# Fitting a minibinder to a pyridoxamine 5'-phosphate oxidase family protein

How does a small helical protein grip a surface that is partly oily and partly charged? The target, a pyridoxamine 5'-phosphate oxidase family protein from Desulfovibrionaceae, offers hydrophobic side chains among acids, bases and the polar backbone of its strands. A partner must cover the former without stranding the latter.

The target sequence, possibly a single domain, is: MNERMRALADDKDICALATLSPSGPHQSLMAYVRDPETDSFILFTEEQTTKWANIERNPNLCLLIDSREEDLPERRDRARALTIKARHETPTEAETIRLRQLFLLRHPHMEAFLDRPGARMIRAVPRSYLLLTGLEQAEYEEV

The starting 76-residue minibinder is: SKKAIEDAIEILKEIIEKNNGDETLIELLKQLENVEELVDKDDEKAEAASQKFQADLLAYSRKTGNKDVIVIFSFF

A model of the two together, with the target as the first chain:
């Protein structure tokens, strides 16, 4: 992941998450954090959701991180969108402990949620990145 | 799915209390209660209502800087 991709990923805290269902794609907004050790993206979901059922059936995901909330008329040529194709990989117990602490540093307000019995960690391991800047600039990277 | 929405409703009620009965959050609660009513009765209408609720919730969070509401997305 290049410096421009990393800058956007670390600046934002909410992404769109796409998962695969038998009836079509599912999309939701999710709080996230990037793990700087592995470039994995960490999210937490309630287990009784469409997204979790989809991930258990098919671990392929897509994340979209964008700068739309910063869009001003004079900044349209600087609009950025980062698409991350990824796969969920179940964390180990040691990874869960470390990544939970990492997530809470970014999202301290979600501690009570993470303690719920139904909370599930999504560990999204990137397969490719596409950064679009403005209308005509594209940067692509496979992992 | 209906159980997850019920839990989200309870959390949103707690957030409303923490924010002194914020009227925008109360309107969002009405939207979320409508989603709950539609789940298992008309799933297409439930999905449409859910998408509108999530968009309005994000707009509220961005406008006010309230980060407590972000957890609600984890229930969808």
């Amino acid at each position: 992941m290049n410096e421009r991709m990393r800058a956007l990923a670390d600046d934002k805290d909410i992404c769109a998450l796409a998962t695969l269902s038998p009836s079509g794609p599912h999309q939701s907004l999710m709080a996230y954090v990037r793990d700087p050790e592995t470039d994995s993206f960490i999210l937490f979901t309630e287990e009784q959701t469409t997204k979790w059922a989809n991930i258990e059936r098919n671990p392929n995901l897509c994340l979209l991180i964008d700068s739309r909330e910063e869009d001003l008329p004079e900044r349209r040529d600087r609009a950025r969108a980062l698409t991350i194709k990824a796969r969920h990989e179940t964390p180990t117990e040691a990874e869960t402990i470390r990544l939970r602490q990492l997530f809470l540093l970014r999202h301290p307000h979600m501690e009570a949620f993470l303690d719920r019995p139904g909370a599930r960690m999504i560990r999204a391991v990137p397969r490719s990145y596409l950064l679009l800047t403005g209308l005509e600039q594209a940067e692509y990277e496979e992992v | 799915s209906k159980k997850a929405i019920e839990d989200a409703i309870e959390i949103l009620k707690e957030i409303i209390e923490k924010n002194n009965g914020d009227e925008t959050l109360i309107e969002l609660l009405k939207q979320l209660e409508n989603v709950e009513e539609l789940v298992d009765k008309d799933d297409e209408k439930a999905e449409a209502a859910s998408q509108k609720f999530q968009a309005d919730l994000l707009a509220y969070s961005r406008k006010t800087g309230n980060k407590d509401v972000i957890v609600i997305f984890s229930f969808f």

Every structure and outcome here is a computer prediction, with no experiment behind it. All swaps are in the binder, and each mutant is built on and compared with the template, the best design so far.

## 1. Position 54

Problem: Gln54, in the binder's third helix, only grazes the target's Ser28 and Leu29. Would you expect Gln54→Glu to destabilise the complex?

Solution: No, the complex is likely stabilised, and greatly. Glu54 packs against both strand residues and hydrogen-bonds to the backbone of Leu29. A carboxylate is a strong acceptor, which probably helps it anchor there. This mutant becomes the template.

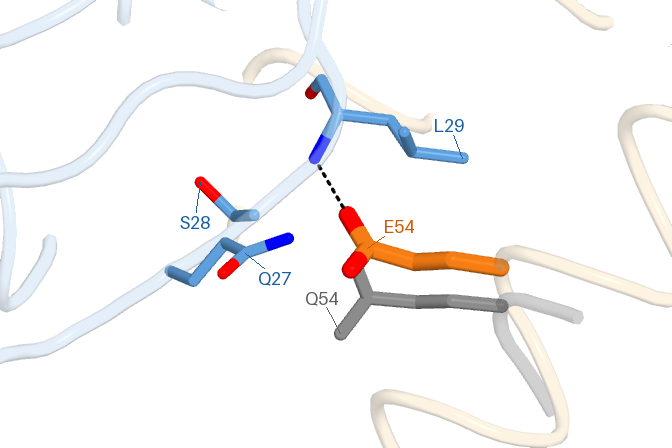
Gln54→Glu, with the old side chain in gray, the new in orange, and the target's Gln27, Ser28 and Leu29 in blue. Here and below, any dashes link polar atoms that lie close in one sampled model; some don't hold up in repeat predictions, and the text doesn't count them.

## 2. Positions 51 and 67

Problem: Gln51, in helix 3, brushes the target's Gln27, while Lys67, in helix 4, rests on its His109. Claim: Gln51→Trp with Lys67→His makes a better binder. Agree or disagree?

Solution: Disagree; predicted binding is far worse. The new residues keep similar contacts, but the binder's Phe73 loses its backbone hydrogen bond to the target's Lys51. The rings may shift the fit, though neither can be singled out.

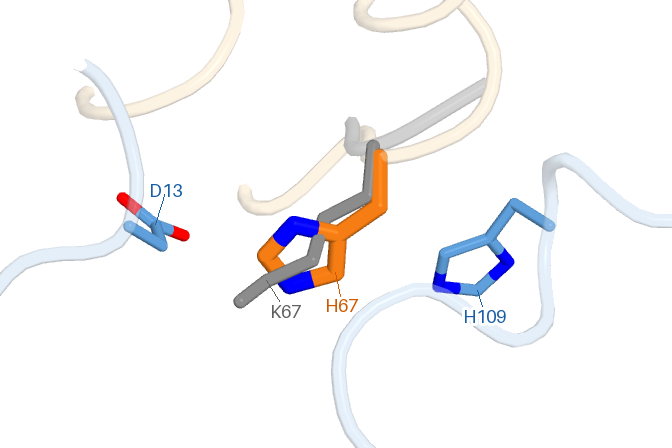
Lys67→His beside the target's Asp13 and His109.

## 3. Position 4

Problem: Ala4, in helix 1, packs against the target's loop residue Gln48. How would you characterise the impact of Ala4→Met on the bound state?

Solution: The modelled bound state is strongly destabilised. Met4 reaches the target's Glu46 as well, but the binder's Ser1 loses its packing and hydrogen bonds with Gln48. The longer side chain probably prises the binder's tip off this loop.

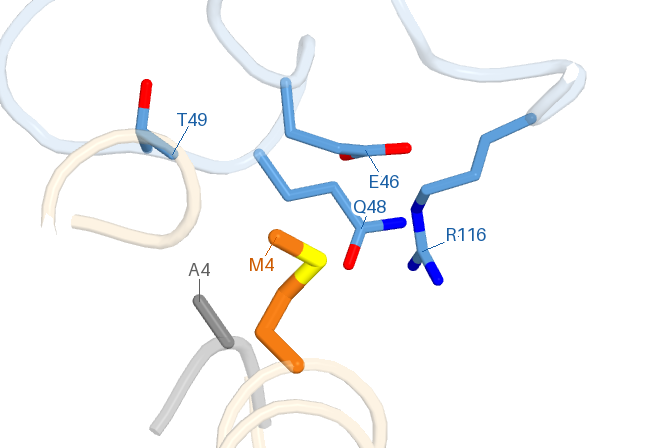
Ala4→Met with the target's Glu46, Gln48, Thr49 and Arg116.

## 4. Positions 3 and 73

Problem: Lys3, in helix 1, leans on the target's Gln48. Phe73, in helix 4, covers the target's Ile14 and Leu29, and its backbone bonds to Lys51. Do Lys3→His and Phe73→Met together favour binding or disfavour it?

Solution: They heavily disfavour predicted binding. The packing partners remain, but the bond to Lys51 disappears. Flexible methionine may seat helix 4 less firmly than a ring, although His3 could also contribute.

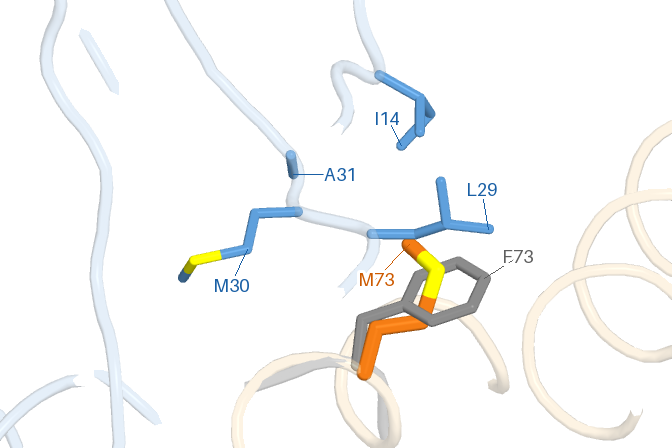
Phe73→Met with the target's Ile14, Leu29, Met30 and Ala31.

## 5. Position 62

Problem: Arg62, in helix 3, forms salt bridges with the target's Asp13 and Glu69 and packs on the latter. Might the Arg62→Met mutant be expected to bind more poorly?

Solution: Yes, much poorer binding is expected. Met62 still touches Glu69 but cannot pair with acids, the likely cause. Packing also shifts elsewhere, with gains at the target's Ala31 and Arg116 and losses at Leu29, Gln48 and His109.

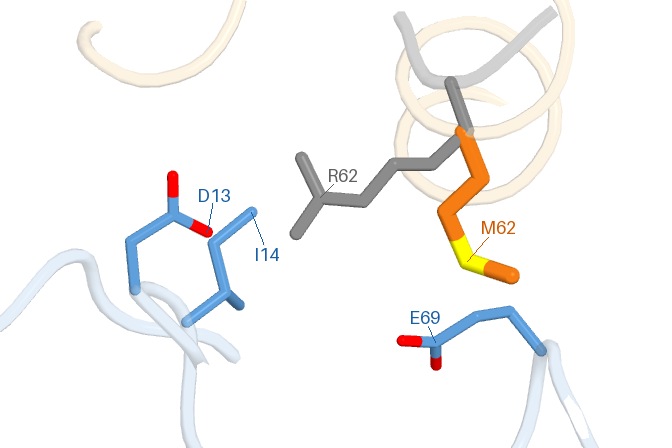
Arg62→Met with the target's Asp13, Ile14 and Glu69.

## 6. Positions 47 and 70

Problem: Glu47, in helix 3, skims the target's His26 and Gln27, and Ile70, in helix 4, packs on its Ile14. Would you expect Glu47→Lys with Ile70→Val to destabilise the complex?

Solution: Yes, it is likely destabilised. Lys47 finds no lasting partner, while Val70 still meets Ile14. The reversed charge or the smaller hydrophobic side chain could be responsible.

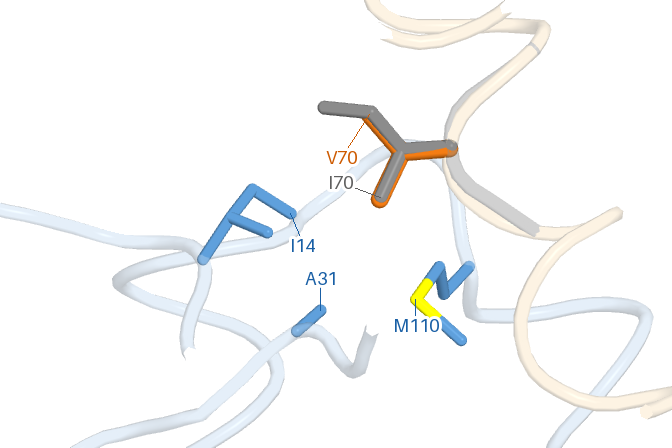
Ile70→Val with the target's Ile14, Ala31 and Met110.

## 7. Position 54

Problem: Glu54 packs on the target's Ser28 and Leu29 and bonds to the Leu29 backbone. Claim: Glu54→Leu improves the binder. Agree or disagree?

Solution: Disagree; it is predicted to bind far worse. Leu54 makes no steady contact, and the binder's tip loses bonds to the target's Gln48, despite new packing at Ala31 and Arg116. This position apparently needs an acceptor for the strand backbone, which leucine's side chain lacks.

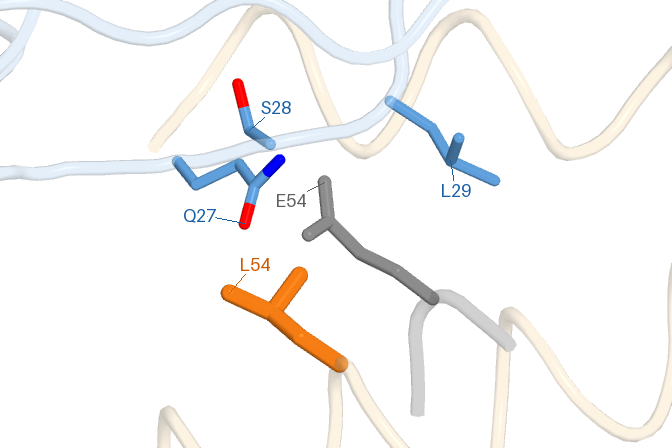
Glu54→Leu with the target's Gln27, Ser28 and Leu29.

## 8. Positions 61 and 74

Problem: Ser61, in helix 3, has no regular target contact. Ser74, in helix 4, packs on the target's Phe113, bonds through its hydroxyl to the Phe44 backbone, and through its backbone to Thr45 and Glu46. What is the impact of Ser61→Tyr with Ser74→Ala on the bound state?

Solution: The computed bound state is stabilised. Tyr61 hydrogen-bonds to the target's Asp13 and packs on Asp13 and Ile14, while Ala74 gives up only the Phe44 bond. Tyrosine's ring and hydroxyl plausibly suit this mixed patch, but neither swap is tested alone. Both enter the template.

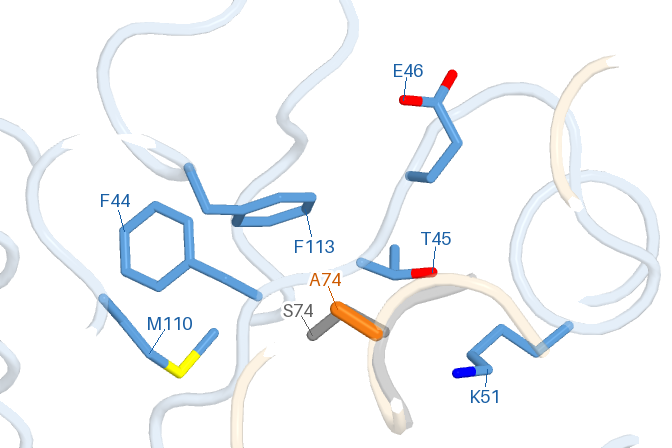
Ser74→Ala with the target's Phe44, Thr45, Glu46, Lys51, Met110 and Phe113.

## 9. Position 76

Problem: Phe76, the binder's last residue, lies loosely against the target's His26, Ser28, Thr49, Thr50 and Lys51. Does Phe76→Leu favour binding or disfavour it?

Solution: It favours predicted binding. Leu76 only brushes His26, Thr49 and Lys51, and the binder's Ala4 regains packing on the target's Gln48. A smaller side chain may settle more easily, though the contacts explain little. The template takes Leu76.

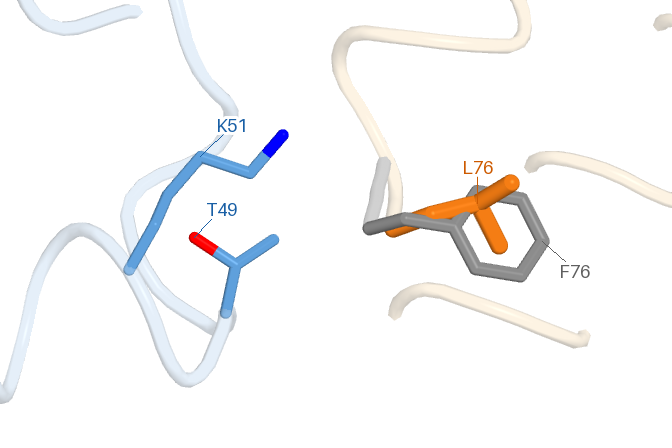
Phe76→Leu with the target's Thr49 and Lys51.

## 10. Position 75

Problem: Phe75, in helix 4, packs against the target's Glu46, Phe113 and Arg116. Might Phe75→Tyr be expected to weaken binding?

Solution: No; binding should be similar. Tyr75 keeps Glu46 and Phe113 and trades packing on Arg116 for a hydrogen bond, apparently an even exchange. The template retains phenylalanine.

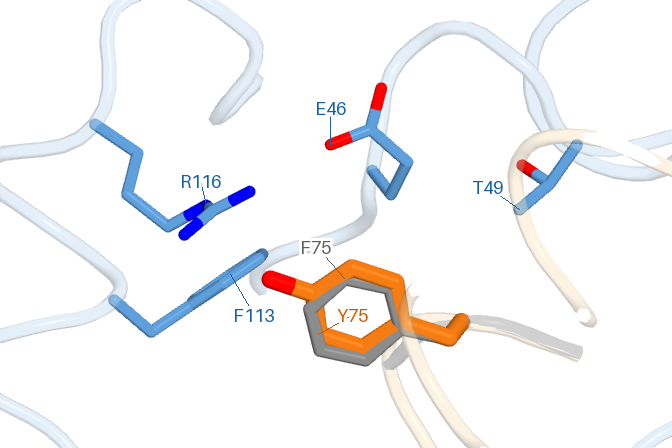
Phe75→Tyr with the target's Glu46, Thr49, Phe113 and Arg116.

## 11. Position 1

Problem: Ser1, at the binder's tip, packs on the target's Gln48 and hydrogen-bonds to its backbone. Would you expect Ser1→His to destabilise the complex?

Solution: No, stability likely stays about the same. His1 packs on the target's Gln48 and Thr49 and bonds to the backbone of Thr49 and Thr50. One hold on the loop seems to replace another, and Ser1 stays.

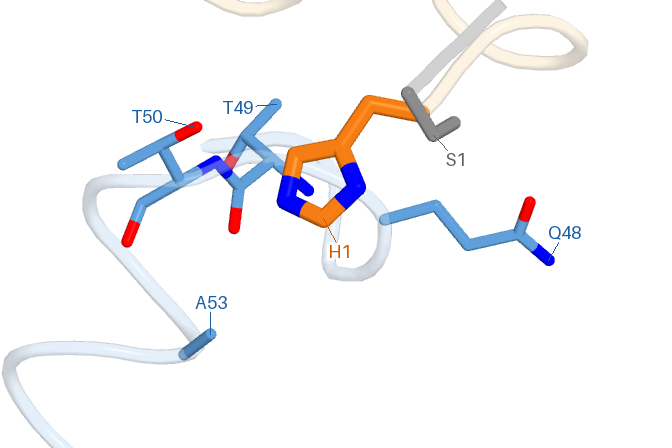
Ser1→His with the target's Gln48, Thr49, Thr50 and Ala53.

## 12. Position 74

Problem: Ala74 touches the target's Phe113, and its backbone bonds to Thr45 and Glu46. Claim: Ala74→Ile gives a better binder. Agree or disagree?

Solution: Disagree; modelled binding is far worse. Ile74 keeps the backbone bonds but presses on the target's Thr45, Glu46 and Met110 instead of Phe113. Branched isoleucine probably crowds a space that accommodates serine or alanine.

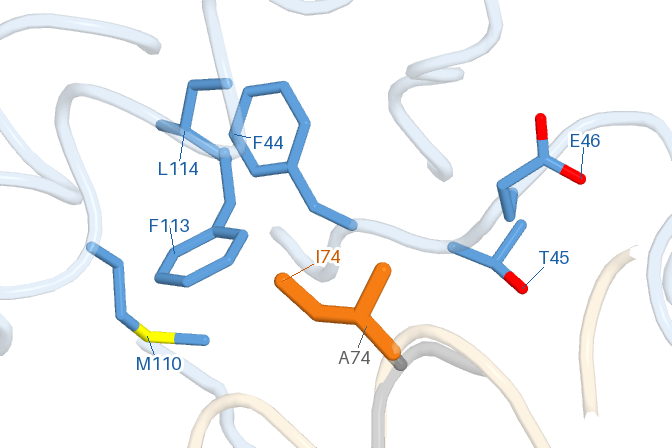
Ala74→Ile with the target's Phe44, Thr45, Glu46, Met110, Phe113 and Leu114.

## 13. Positions 4 and 62

Problem: Ala4 rests on the target's Gln48, while Arg62 bridges to its Asp13 and Glu69 and packs on Ile14 and Glu69. How would you characterise the impact of Ala4→Ser with Arg62→Phe?

Solution: The bound state is predicted to be destabilised. Ser4 still touches Gln48, and Phe62 lies against the target's Arg68 and Glu69 without salt bridges. The lost charge is the likelier cause, given Arg62→Met, but Ser4 may share the blame.

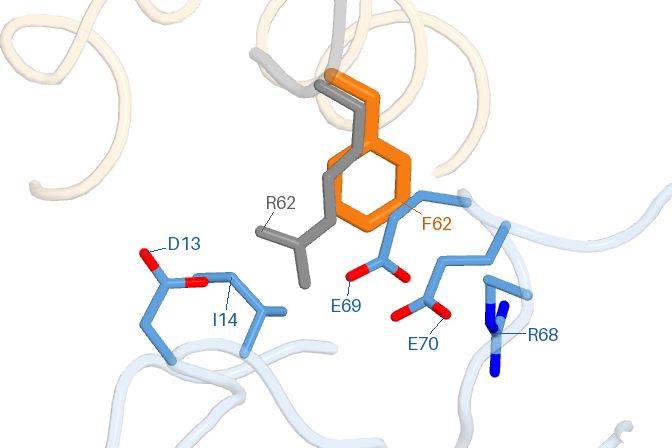
Arg62→Phe with the target's Asp13, Ile14, Arg68, Glu69 and Glu70.

## 14. Position 7

Problem: Asp7, in helix 1, forms a salt bridge with the target's Arg116. Does Asp7→Ser favour binding or disfavour it?

Solution: Neither, the prediction suggests. Ser7 hardly reaches Arg116. Salt bridges differ in value, and this one perhaps barely repays the cost of displacing water. The template keeps Asp7.

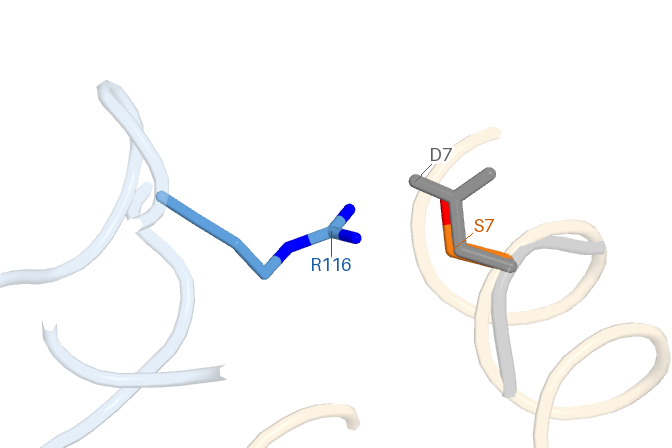
Asp7→Ser beside the target's Arg116.

## 15. Positions 67 and 76

Problem: Lys67 packs on the target's His109, and Leu76 grazes its His26, Thr49 and Lys51. Might Lys67→Ser with Leu76→Asn be expected to bind more poorly?

Solution: Yes, poorer binding is expected. Ser67 still meets His109, and Asn76 adds a backbone hydrogen bond to Lys51. Both swaps remove nonpolar surface, which may matter, but the contacts leave the drop unexplained.

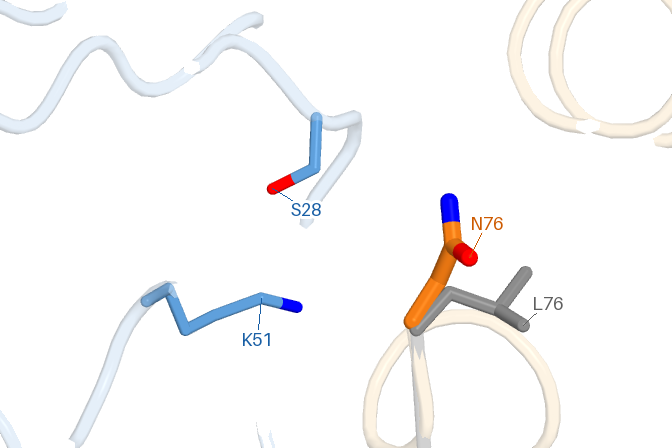
Leu76→Asn with the target's Ser28 and Lys51.

## 16. Position 3

Problem: In the present template, Lys3 only just reaches the target's Gln48. Would you expect Lys3→Tyr to destabilise the complex?

Solution: No, stability is likely about unchanged. Tyr3 is equally peripheral, and Lys3 stays. This tolerance hints, without proving, that Phe73→Met is the costly swap in mutant 4.

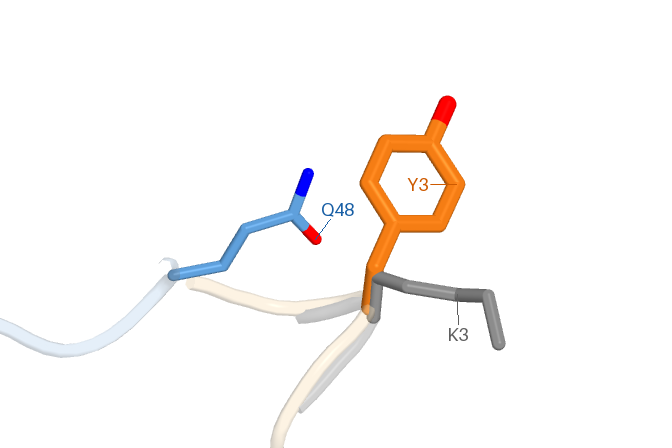
Lys3→Tyr beside the target's Gln48.

## 17. Position 47

Problem: Glu47 makes glancing contact with the target's His26 and Gln27. Claim: the Glu47→Tyr mutant beats the template. Agree or disagree?

Solution: Disagree; predicted binding is about equal. Tyr47 packs on His26 and bonds to the Gln27 backbone, while the binder's Arg62 slips off the target's Ile14. Gain and loss may cancel, and Glu47 remains.

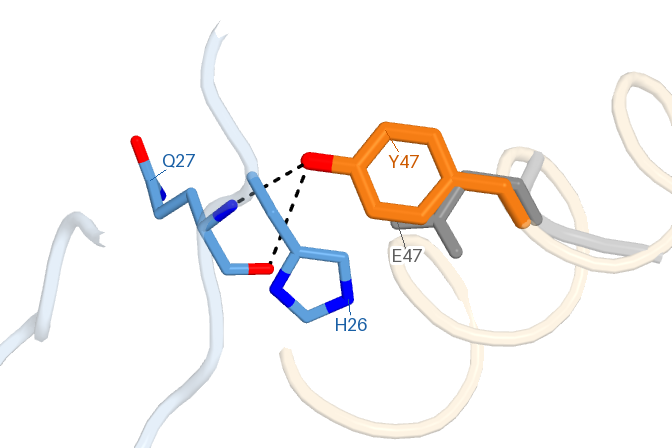
Glu47→Tyr with the target's His26 and Gln27.

## 18. Position 55

Problem: Ala55, in helix 3, sits just within reach of the target's Leu29. How does Ala55→Tyr affect the bound state?

Solution: The computed bound state is essentially unaltered. Tyr55 packs on Leu29 and hydrogen-bonds to the target's Gln27, so there seems to be room, but the contacts do not reveal why nothing is gained. Ala55 is kept.

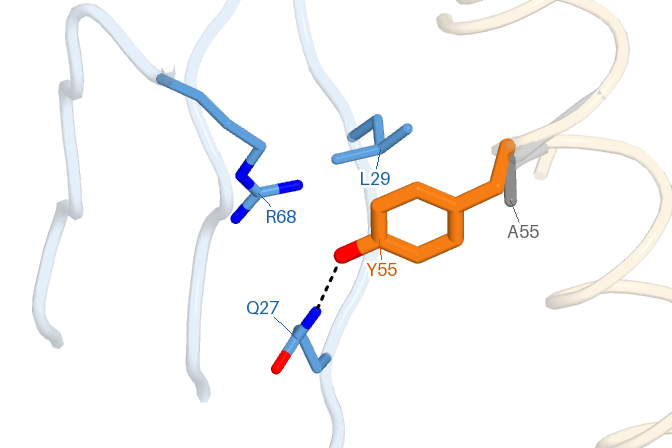
Ala55→Tyr with the target's Gln27, Leu29 and Arg68.

## 19. Position 51

Problem: The binder's Gln51 now hydrogen-bonds to the backbone of the target's Gln27. Does Gln51→Tyr favour binding or disfavour it?

Solution: It disfavours predicted binding. Tyr51 loses the bond and merely brushes Gln27, as tryptophan does in mutant 2. A slender amide probably approaches this strand better than a ring can.

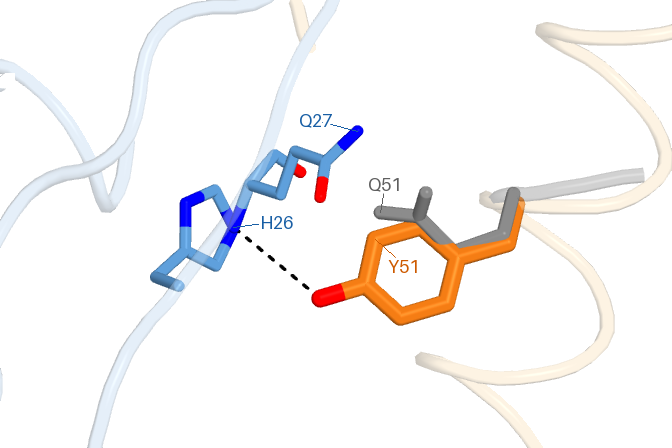
Gln51→Tyr with the target's His26 and Gln27.

## What this target wants

The best design is mutant 9, carrying Gln54→Glu, Ser61→Tyr, Ser74→Ala and Phe76→Leu. Its interface is modelled with confidence, and it is predicted to bind far better than the start.

Its sequence is: SKKAIEDAIEILKEIIEKNNGDETLIELLKQLENVEELVDKDDEKAEAASQKFEADLLAYYRKTGNKDVIVIFAFL

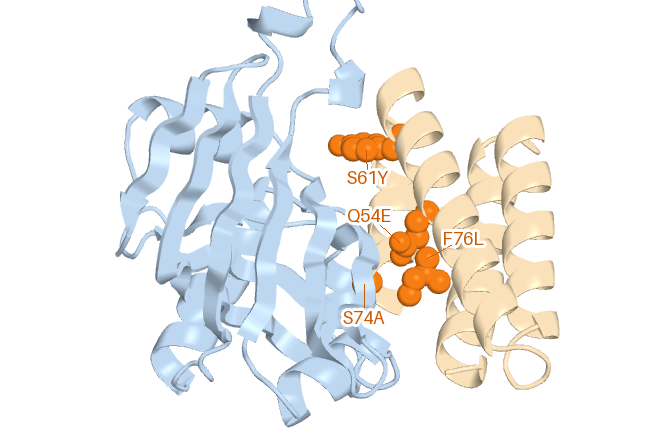
The final complex, with the target in pale blue, the binder in pale orange and side chains that differ from the start as orange spheres.

Along helix 3, the predictions favour polar partners: glutamate at 54 for the target's Leu29 backbone, glutamine at 51 for its Gln27 backbone, and arginine at 62 for its Asp13 and Glu69. Tyrosine at 61 appears to suit the target's Asp13 and Ile14, though the evidence comes from a paired swap.

The binder's Leu58, Ile70, Val71, Phe73 and Phe75 supply hydrophobic cover for the target's Ile14, Leu29, Met110 and Phe113. Position 75 accepts tyrosine too, and 76 prefers leucine to phenylalanine. Small residues are favoured at 74, whose backbone bonds to the target's Thr45 and Glu46, and at 4, beside its Gln48 loop.

Binder positions 1, 3, 7, 47 and 55 each tolerate a swap without predicted gain, even when it adds contacts. The predictions argue against bulk at 4 or 74, a ring at 51, and trading Glu54 or Arg62 for a hydrophobic side chain.